Biochemist: The target is a DUF306 domain-containing protein from Gammaproteobacteria: MTHKRHYFWLAATIGLLASAYLNAQGEDSSPLENTSWQLVEIKSSSGAVQRPGNPENYLLRFRLNGRAQITADCNEAGATWDHEGNSLRLTELVTTRKLCVAPSLFNFFIMHLQNTRQVELGTERLTLSAENRMAELIFEPYVFTPSF

The starting design is an 85-residue minibinder: DEEEREEREELLEELFELLFLLNRVYEKFQEKAENVSPEERKKLEKEWDKVSPIFYDRFNEIRKKLRELGGDPDDSPFIYRYEDE

This is the structural model for those sequences.
């Protein structure tokens, strides 16, 4: 008499646990991870549009482990990003608040980032929207240009 | 709940109105800081550091009320950092 029945139950149990573990790891991945974006415009619900003179001064970078790196004119900020489906939140936002040289979108950029609730990821465009669509942040991909 | 939804909408409107006011105050500081001595600019930066927390504290107060009304667990307070901190 062999104990092959015992191996059958153990193998089935291990297989089920491994599948659950692998699925959980896959769910942590986001297409935003390791992407970088520069601001093209801020559009309010009233139809007003604000455009940065230099988009490279207004960056949103989605780092590993839910870290966001933010450049806001002469200021730097960090946050935690959380993305599920069409939902995006930037929480625990911490920023410097230096007095930048005019003109500056610093205050608008930071406040709208903090109020973001929805995201639309396109091929060449990222759109962040506030709850009730009071404002939209429109980005294009940020292309890092190495300095020589 | 319709009553809660209306109260949330009022708070969100207040939040955005406060943002526009903050930006107007910020722009006034920027105008004053243009073409001034380094000493006068440093004075203006210190005054800005005294004024700006008033706005950010009010933002955090409004966001706390929104969290209580909507039960939104992701509405963390706005946290800010000085270079000297």
């Amino acid at each position: 008499m062999t104990h092959k029945r015992h191996y059958f139950w153990l193998a089935a149990t291990i297989g089920l646990l491994a599948s659950a573990y692998l699925n959980a790891q896959g769910e942590d991945s986001s297409p935003l991870e390791n992407t970088s974006w520069q601001l093209v415009e801020i559009k309010s619900s009233s139809g007003a549009v604000q455009r940065p003179g230099n988009p490279e001064n207004y960056l949103l970078r989605f780092r590993l482990n839910g870290r966001a790196q933010i450049t806001a004119d002469c200021n730097e900020a960090g946050a935690t990003w959380d993305h599920e489906g069409n939902s995006l939140r930037l929480t625990e936002l911490v920023t410097t608040r230096k007095l930048c040289v005019a003109p500056s979108l610093f205050n608008f950029f930071i406040m709208h980032l903090q109020n973001t609730r929805q995201v639309e990821l396109g091929t060449e465009r990222l759109t962040l929207s506030a709850e009730n669509r009071m404002a939209e942040l429109i980005f294009e991909p940020y292309v890092f240009t190495p300095s020589f | 709940d319709e009553e809660e939804r209306e109260e949330r909408e009022e708070l969100l409107e207040e939040l955005f109105e406060l943002l526009f006011l903050l930006n107007r105050v910020y722009e006034k500081f920027q105008e004053k800081a243009e073409n001034v001595s380094p000493e006068e600019r440093k004075k203006l930066e210190k005054e800005w550091d005294k004024v700006s927390p008033i706005f950010y504290d009010r933002f955090n107060e409004i966001r706390k009320k929104l969290r209580e009304l909507g039960g939104d667990p992701d509405d963390s307070p706005f946290i800010y950092r000085y270079e000297d901190e």

Where do they meet?

Structural biologist: Two binder helices cover the target's helical patch around F108 and M111 and its loop from R97 to A102. A short binder strand pairs with target L93 to T95. All structures and binding changes here are predictions, not measurements.

Biochemist: Take that design as the parent, our best so far. Does the binder mutation L15->R raise binding?

Structural biologist: It doesn't; it lowers predicted binding. L15 only grazes target N115, and the mutant cannot be placed reliably on the target, so the contacts leave the loss unexplained.

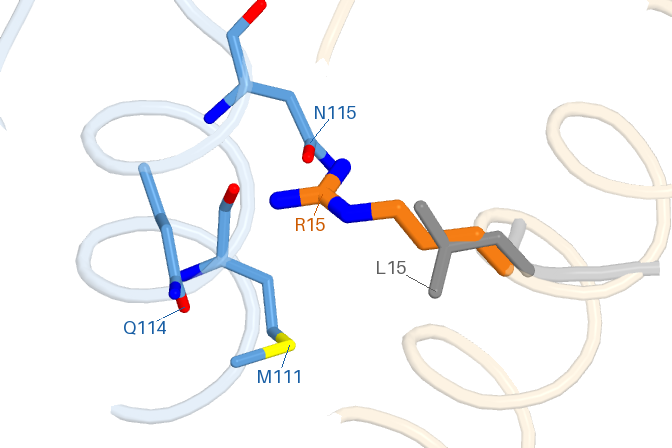
L15->R overlaid on the parent's pose, with the old side chain gray, the new one orange, and target M111, Q114 and N115 blue. Only one of the repeated predictions is pictured each time, with dashes for its possible hydrogen bonds; the description keeps to bonds found in a majority of the models.

Biochemist: Does the F59->L mutant enhance binding?

Structural biologist: No, it reduces modelled binding. F59, in the second helix, rests against target M111. The mutant's position is uncertain, but leucine may be too small to cover that methionine as the ring does.

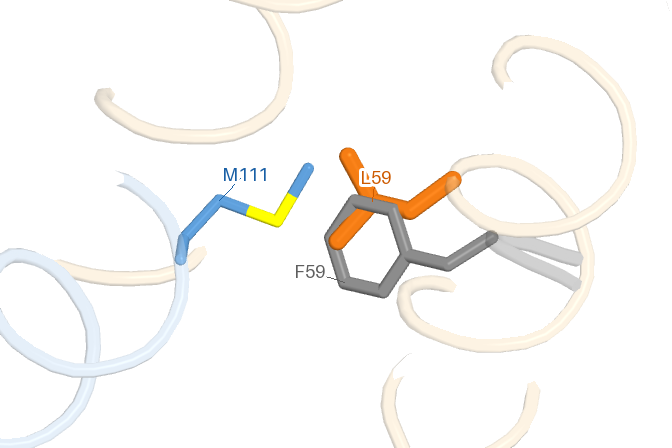
F59->L beside target M111.

Biochemist: Would R41->F count as affinity maturation?

Structural biologist: No, it erodes predicted affinity. From the second helix, R41 hydrogen-bonds to the backbone of target L99. A phenylalanine side chain cannot make that bond, which may be why no clear binding mode emerges.

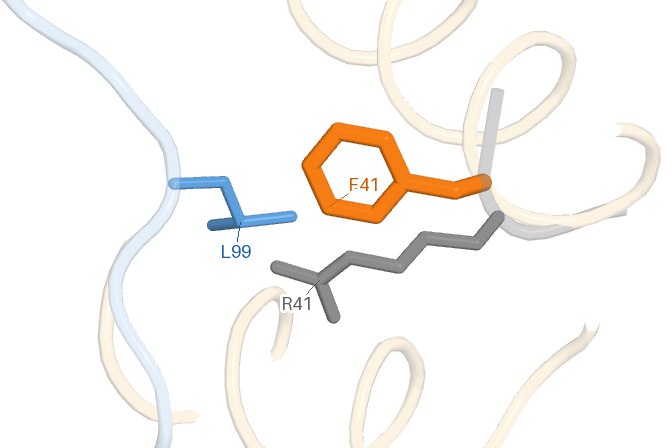
R41->F overlaid on the parent's pose, with target L99.

Biochemist: In what direction, if any, would Y82->D move binding?

Structural biologist: Sharply upward in the prediction, making this the new parent. Y82, just past the binder's strand, lies against target R97 and hydrogen-bonds to it; aspartate forms a salt bridge instead. A compact polar group probably fits beside that arginine better than a bulky ring. Binder S76 and I79 also gain backbone hydrogen bonds to target Q114 and T95, respectively, while binder E83 loses its salt bridge to target K98.

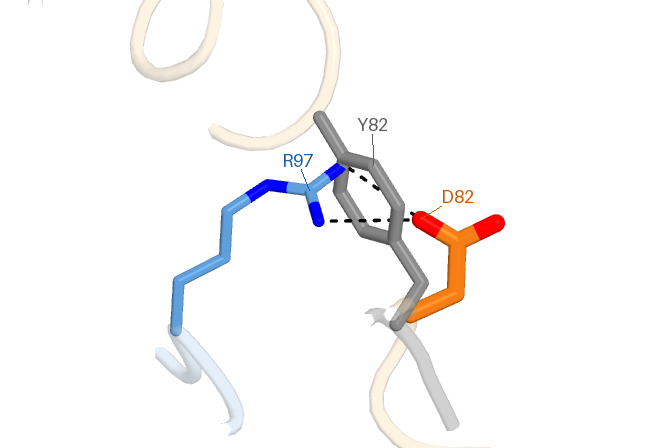
Y82->D beside target R97.

Biochemist: What is the impact of I79->T on binding strength?

Structural biologist: Computed strength decreases greatly. I79 pairs its backbone with target L93 and T95 and contacts E92 and V94 there. The mutant has no dependable placement. Threonine also suits strands, so the likelier problem is its smaller, more polar surface.

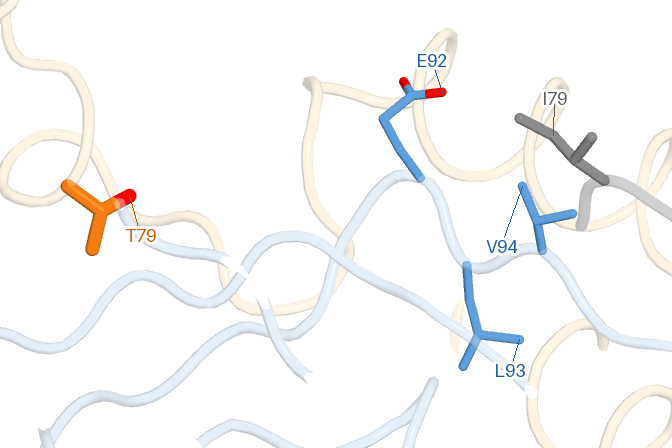
I79->T overlaid on the parent's pose, with target E92, L93 and V94.

Biochemist: Does E7->K + I79->T make the binder stick better?

Structural biologist: No, predicted binding is much worse, and the complex is again poorly defined. E7, in the first helix, has no lasting target contact. Reversing its charge fails to rescue the threonine, which causes a large loss alone.

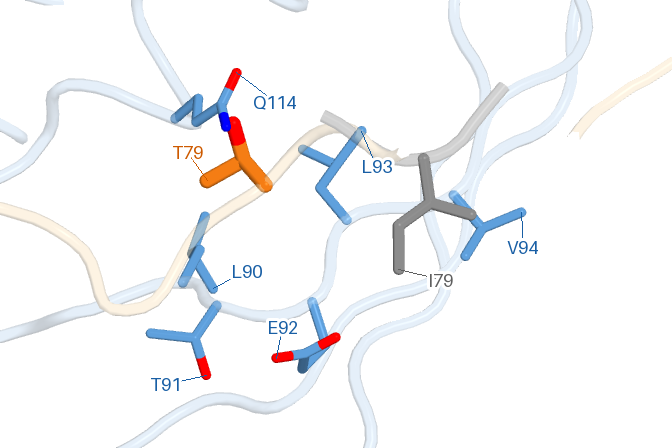
I79->T from the double mutant, overlaid on the parent's pose, with target L90 to V94 and Q114.

Biochemist: Say whether R81->K raises binding.

Structural biologist: It doesn't; expected binding falls steeply. R81, in the binder's strand, leans on target V94 and pairs with the T95 backbone. Lysine keeps the charge but yields no trustworthy complex, suggesting that arginine's reach or flat tip matters.

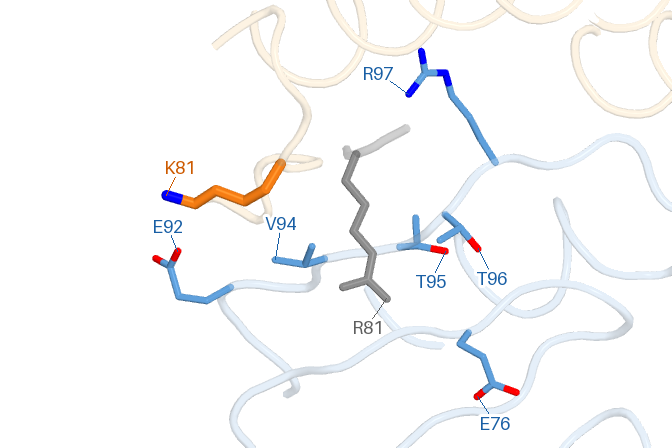
R81->K overlaid on the parent's pose, with target V94 to R97.

Biochemist: Does L19->V + D49->N enhance binding?

Structural biologist: Yes, it enhances predicted binding, and both mutations join the parent. In the first helix, L19 touches target N107, F108 and M111; valine keeps the last two and trades N107 for H112. In the second helix, D49 by now only brushes target R97, whereas asparagine packs against it and makes a backbone hydrogen bond.

Binder F16 adds contacts with target N115 and A130, and binder Y26 with target F106, though binder L12 leaves target M134. The helices may seat better, but neither mutation can be credited alone.

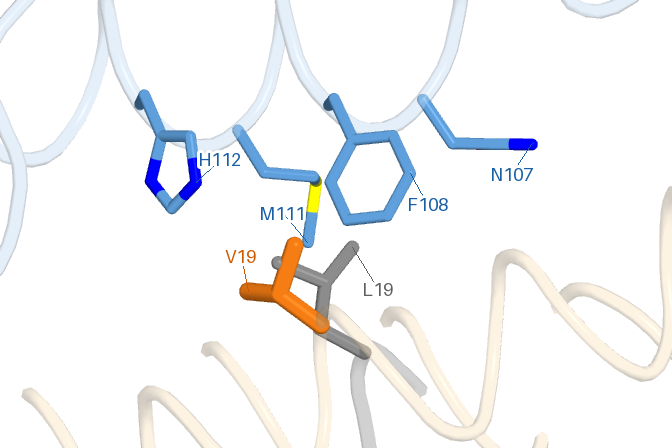
L19->V among target N107, F108, M111 and H112.

Biochemist: Would D75->K be an affinity-maturing change?

Structural biologist: No, it severely erodes computed affinity. D75, in the loop before the binder's strand, has marginal contact with target R117. Lysine might repel that arginine, although the mutant's placement is too uncertain to tell.

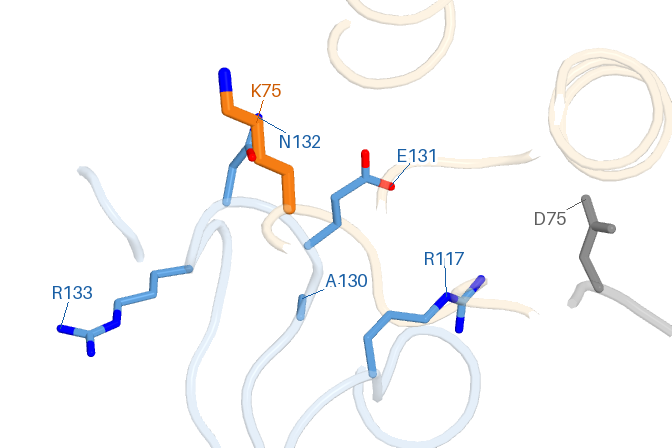
D75->K overlaid on the parent's pose, with target R117 and A130 to R133.

Biochemist: Which way, if any, would E13->D + F78->Y move binding?

Structural biologist: Far downward, by prediction, with no settled arrangement. E13 hardly reaches target M134, but F78 nestles among target L93, T95, I110, M111 and Q114. Adding a hydroxyl in that largely hydrophobic pocket could be costly, though aspartate could also weaken the first helix.

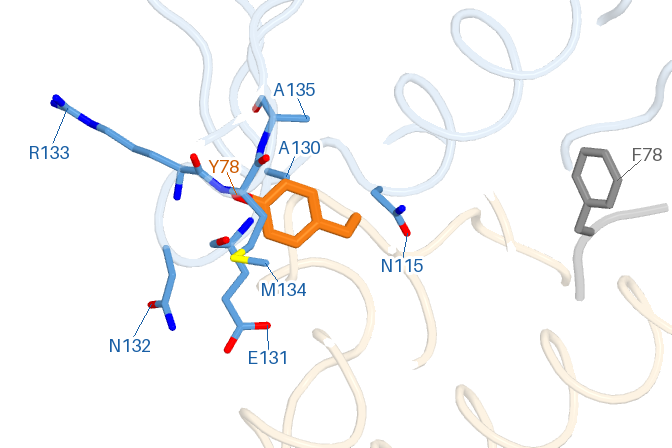
F78->Y overlaid on the parent's pose, with target N115 and A130 to A135.

Biochemist: Identify the impact of F29->P on binding strength.

Structural biologist: Predicted strength decreases sharply. F29 covers target L99 from the first helix. Proline removes the ring and a backbone hydrogen-bond donor, so it probably distorts the helix too; no convincing complex results.

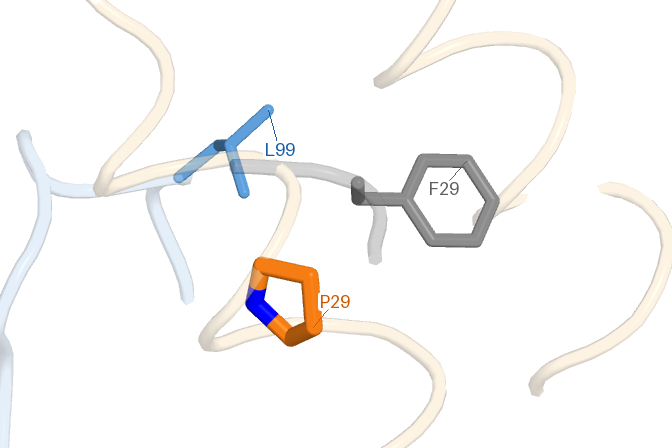
F29->P overlaid on the parent's pose, with target L99.

Biochemist: Does R41->P + F78->N help the binder stick?

Structural biologist: No, modelled binding is far worse, and the mutant's contacts are unresolved. Proline threatens the second helix and removes the side chain bonded to target L99. Asparagine puts a small polar group where a ring meets target L93 and I110. Either could be responsible.

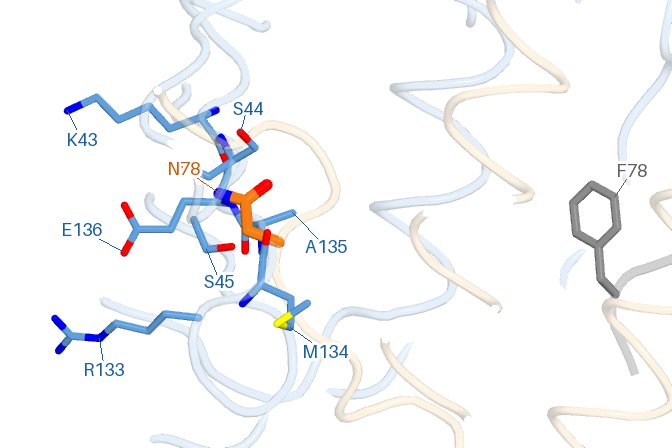
F78->N overlaid on the parent's pose, with target K43 to S45 and R133 to E136.

Biochemist: Say whether D82->N raises binding.

Structural biologist: It doesn't; predicted binding is about flat, so the parent keeps aspartate. The salt bridge to target R97 becomes a hydrogen bond, and the bridge from binder E83 to target K98, present again in the parent, is lost. Being small and polar seems to matter more here than being charged.

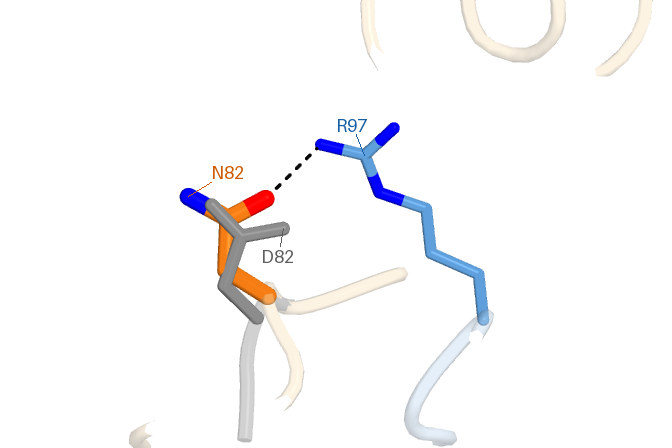
D82->N beside target R97.

Biochemist: Does the L22->E + E45->P mutant enhance binding?

Structural biologist: No, it greatly reduces expected binding. L22 lies against target N107 and M111, and E45 against target L99. With no reliable structure, I can't separate the possible costs of burying a charge and putting proline in the second helix.

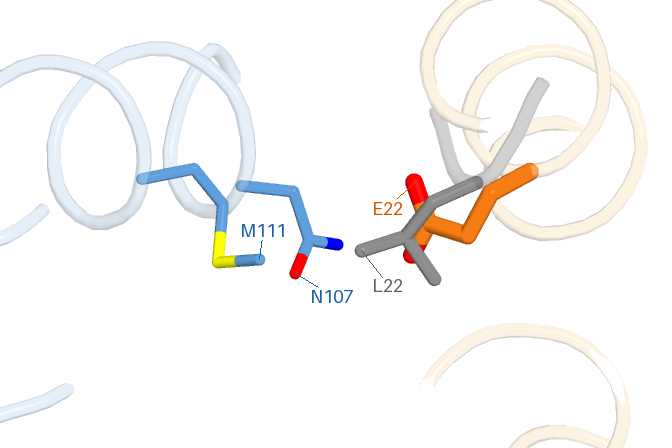
L22->E overlaid on the parent's pose, with target N107 and M111.

Biochemist: Would F16->Y be considered affinity-maturing?

Structural biologist: Yes, it matures predicted affinity and becomes the parent. This first-helix ring keeps its contacts with target H112, N115, M134 and A135, gives up A130, and gains a hydrogen bond to N115. Tyrosine plausibly suits this mixed surface by offering both packing and a polar group.

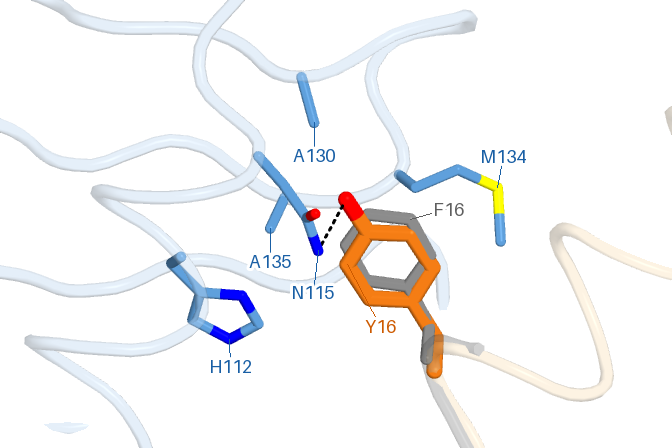
F16->Y among target H112, N115, A130, M134 and A135.

Biochemist: In what direction, if any, would L12->F move binding?

Structural biologist: Downward, in the model. L12 touches target E131, and phenylalanine also reaches N132 and M134. But binder Y16, one helical turn away, picks up target S44 while losing H112 and N115, hydrogen bond included. The added bulk appears to displace a more useful neighbour.

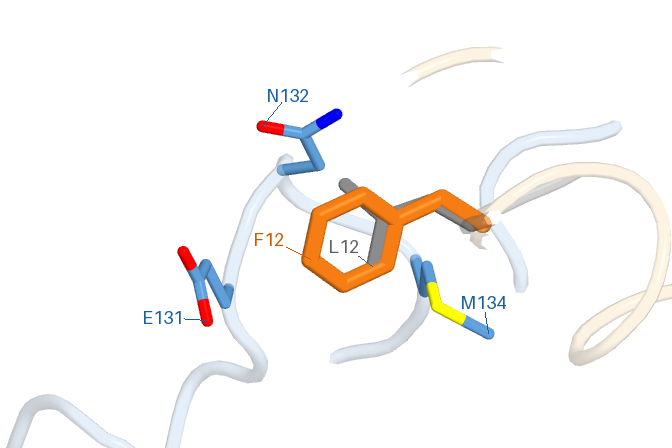
L12->F beside target E131, N132 and M134.

Biochemist: What does F20->M do to binding strength?

Structural biologist: Computed strength drops a long way. F20, in the first helix, spans target S44 and F108, while methionine retains only F108. Binder Y16 also loses its packing and hydrogen bond with target N115, so the rigid ring may help position this stretch of helix.

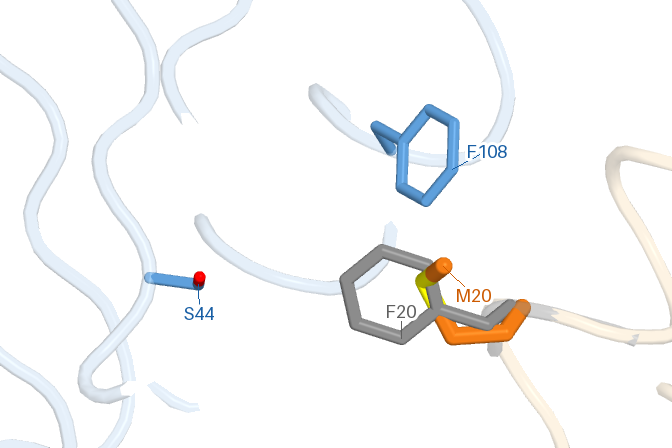
F20->M beside target S44 and F108.

Biochemist: Does D74->Y make the binder stick better?

Structural biologist: No, it makes predicted binding much worse. D74, in the binder's loop, only skims target T91, and the mutant finds no well-defined position. The contacts don't account for so large a loss.

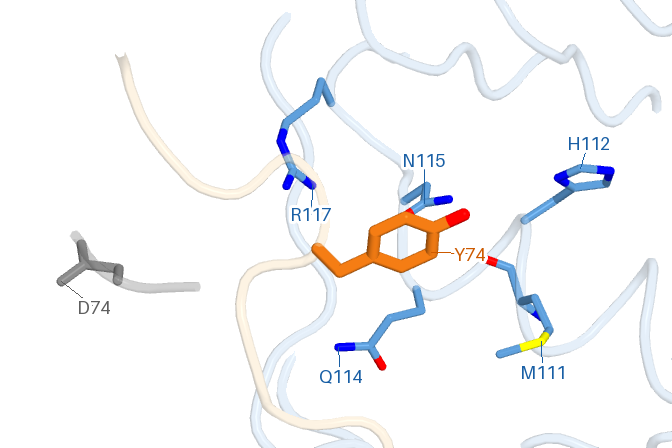
D74->Y overlaid on the parent's pose, with target M111, H112, Q114, N115 and R117.

Biochemist: Say whether F78->V raises binding.

Structural biologist: It doesn't; it lowers modelled binding. Valine still touches target L93 and Q114 but no longer reaches T95, I110 or M111, probably leaving the pocket underfilled. Binder Y80 gains contact with target T95, yet binder Y56 and S76 lose their respective hydrogen bonds to target N107 and Q114.

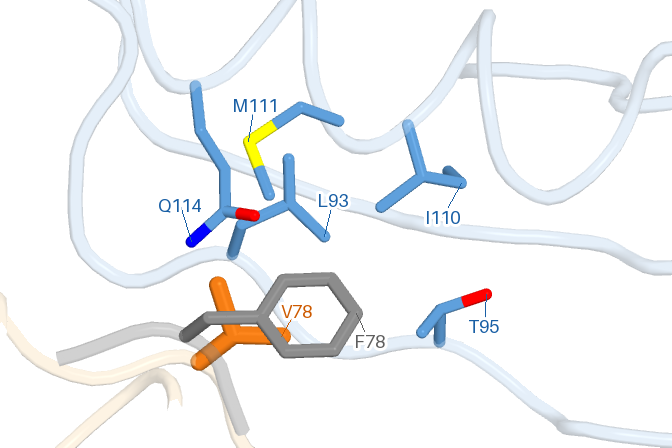
F78->V among target L93, T95, I110, M111 and Q114.

Biochemist: Which design comes out best overall?

Structural biologist: The one carrying F16->Y + L19->V + D49->N + Y82->D, predicted to bind far better than the start, with a confidently modelled interface: DEEEREEREELLEELYELVFLLNRVYEKFQEKAENVSPEERKKLEKEWNKVSPIFYDRFNEIRKKLRELGGDPDDSPFIYRDEDE

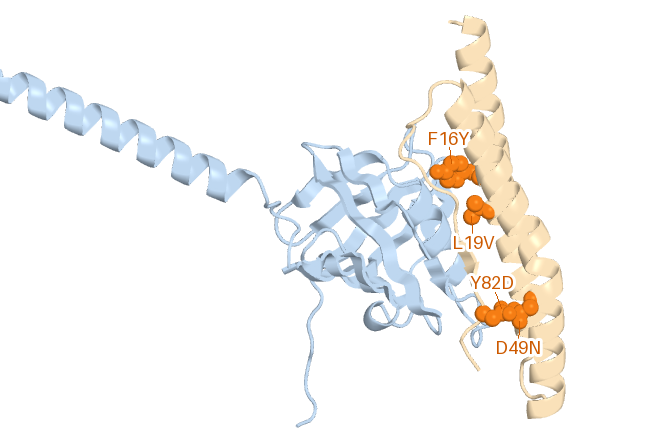
The final complex, with the target pale blue, the binder pale orange, and side chains that differ from the start as orange spheres.

Biochemist: So what does this target want from a binder?

Structural biologist: The predictions favor aromatic rings around the target's helical patch: binder F20 on target F108, binder F59 on target M111, and binder F78 in the pocket between target L93 and I110. They prefer tyrosine at binder position 16, where it can hydrogen-bond to target N115.

Beside target R97, they favor a small polar residue at binder position 82, either aspartate or asparagine. Binder V19 and N49 are supported as a pair. The binder's strand does best keeping I79 and R81 against target V94, and its second helix keeping R41 for the backbone of target L99.

They argue against proline in the binder's helices, extra bulk at position 12, arginine at 15, and smaller side chains at 20, 59 or 78. Binder D74 and D75 also look worth keeping, since even lightly engaged positions can be costly to change.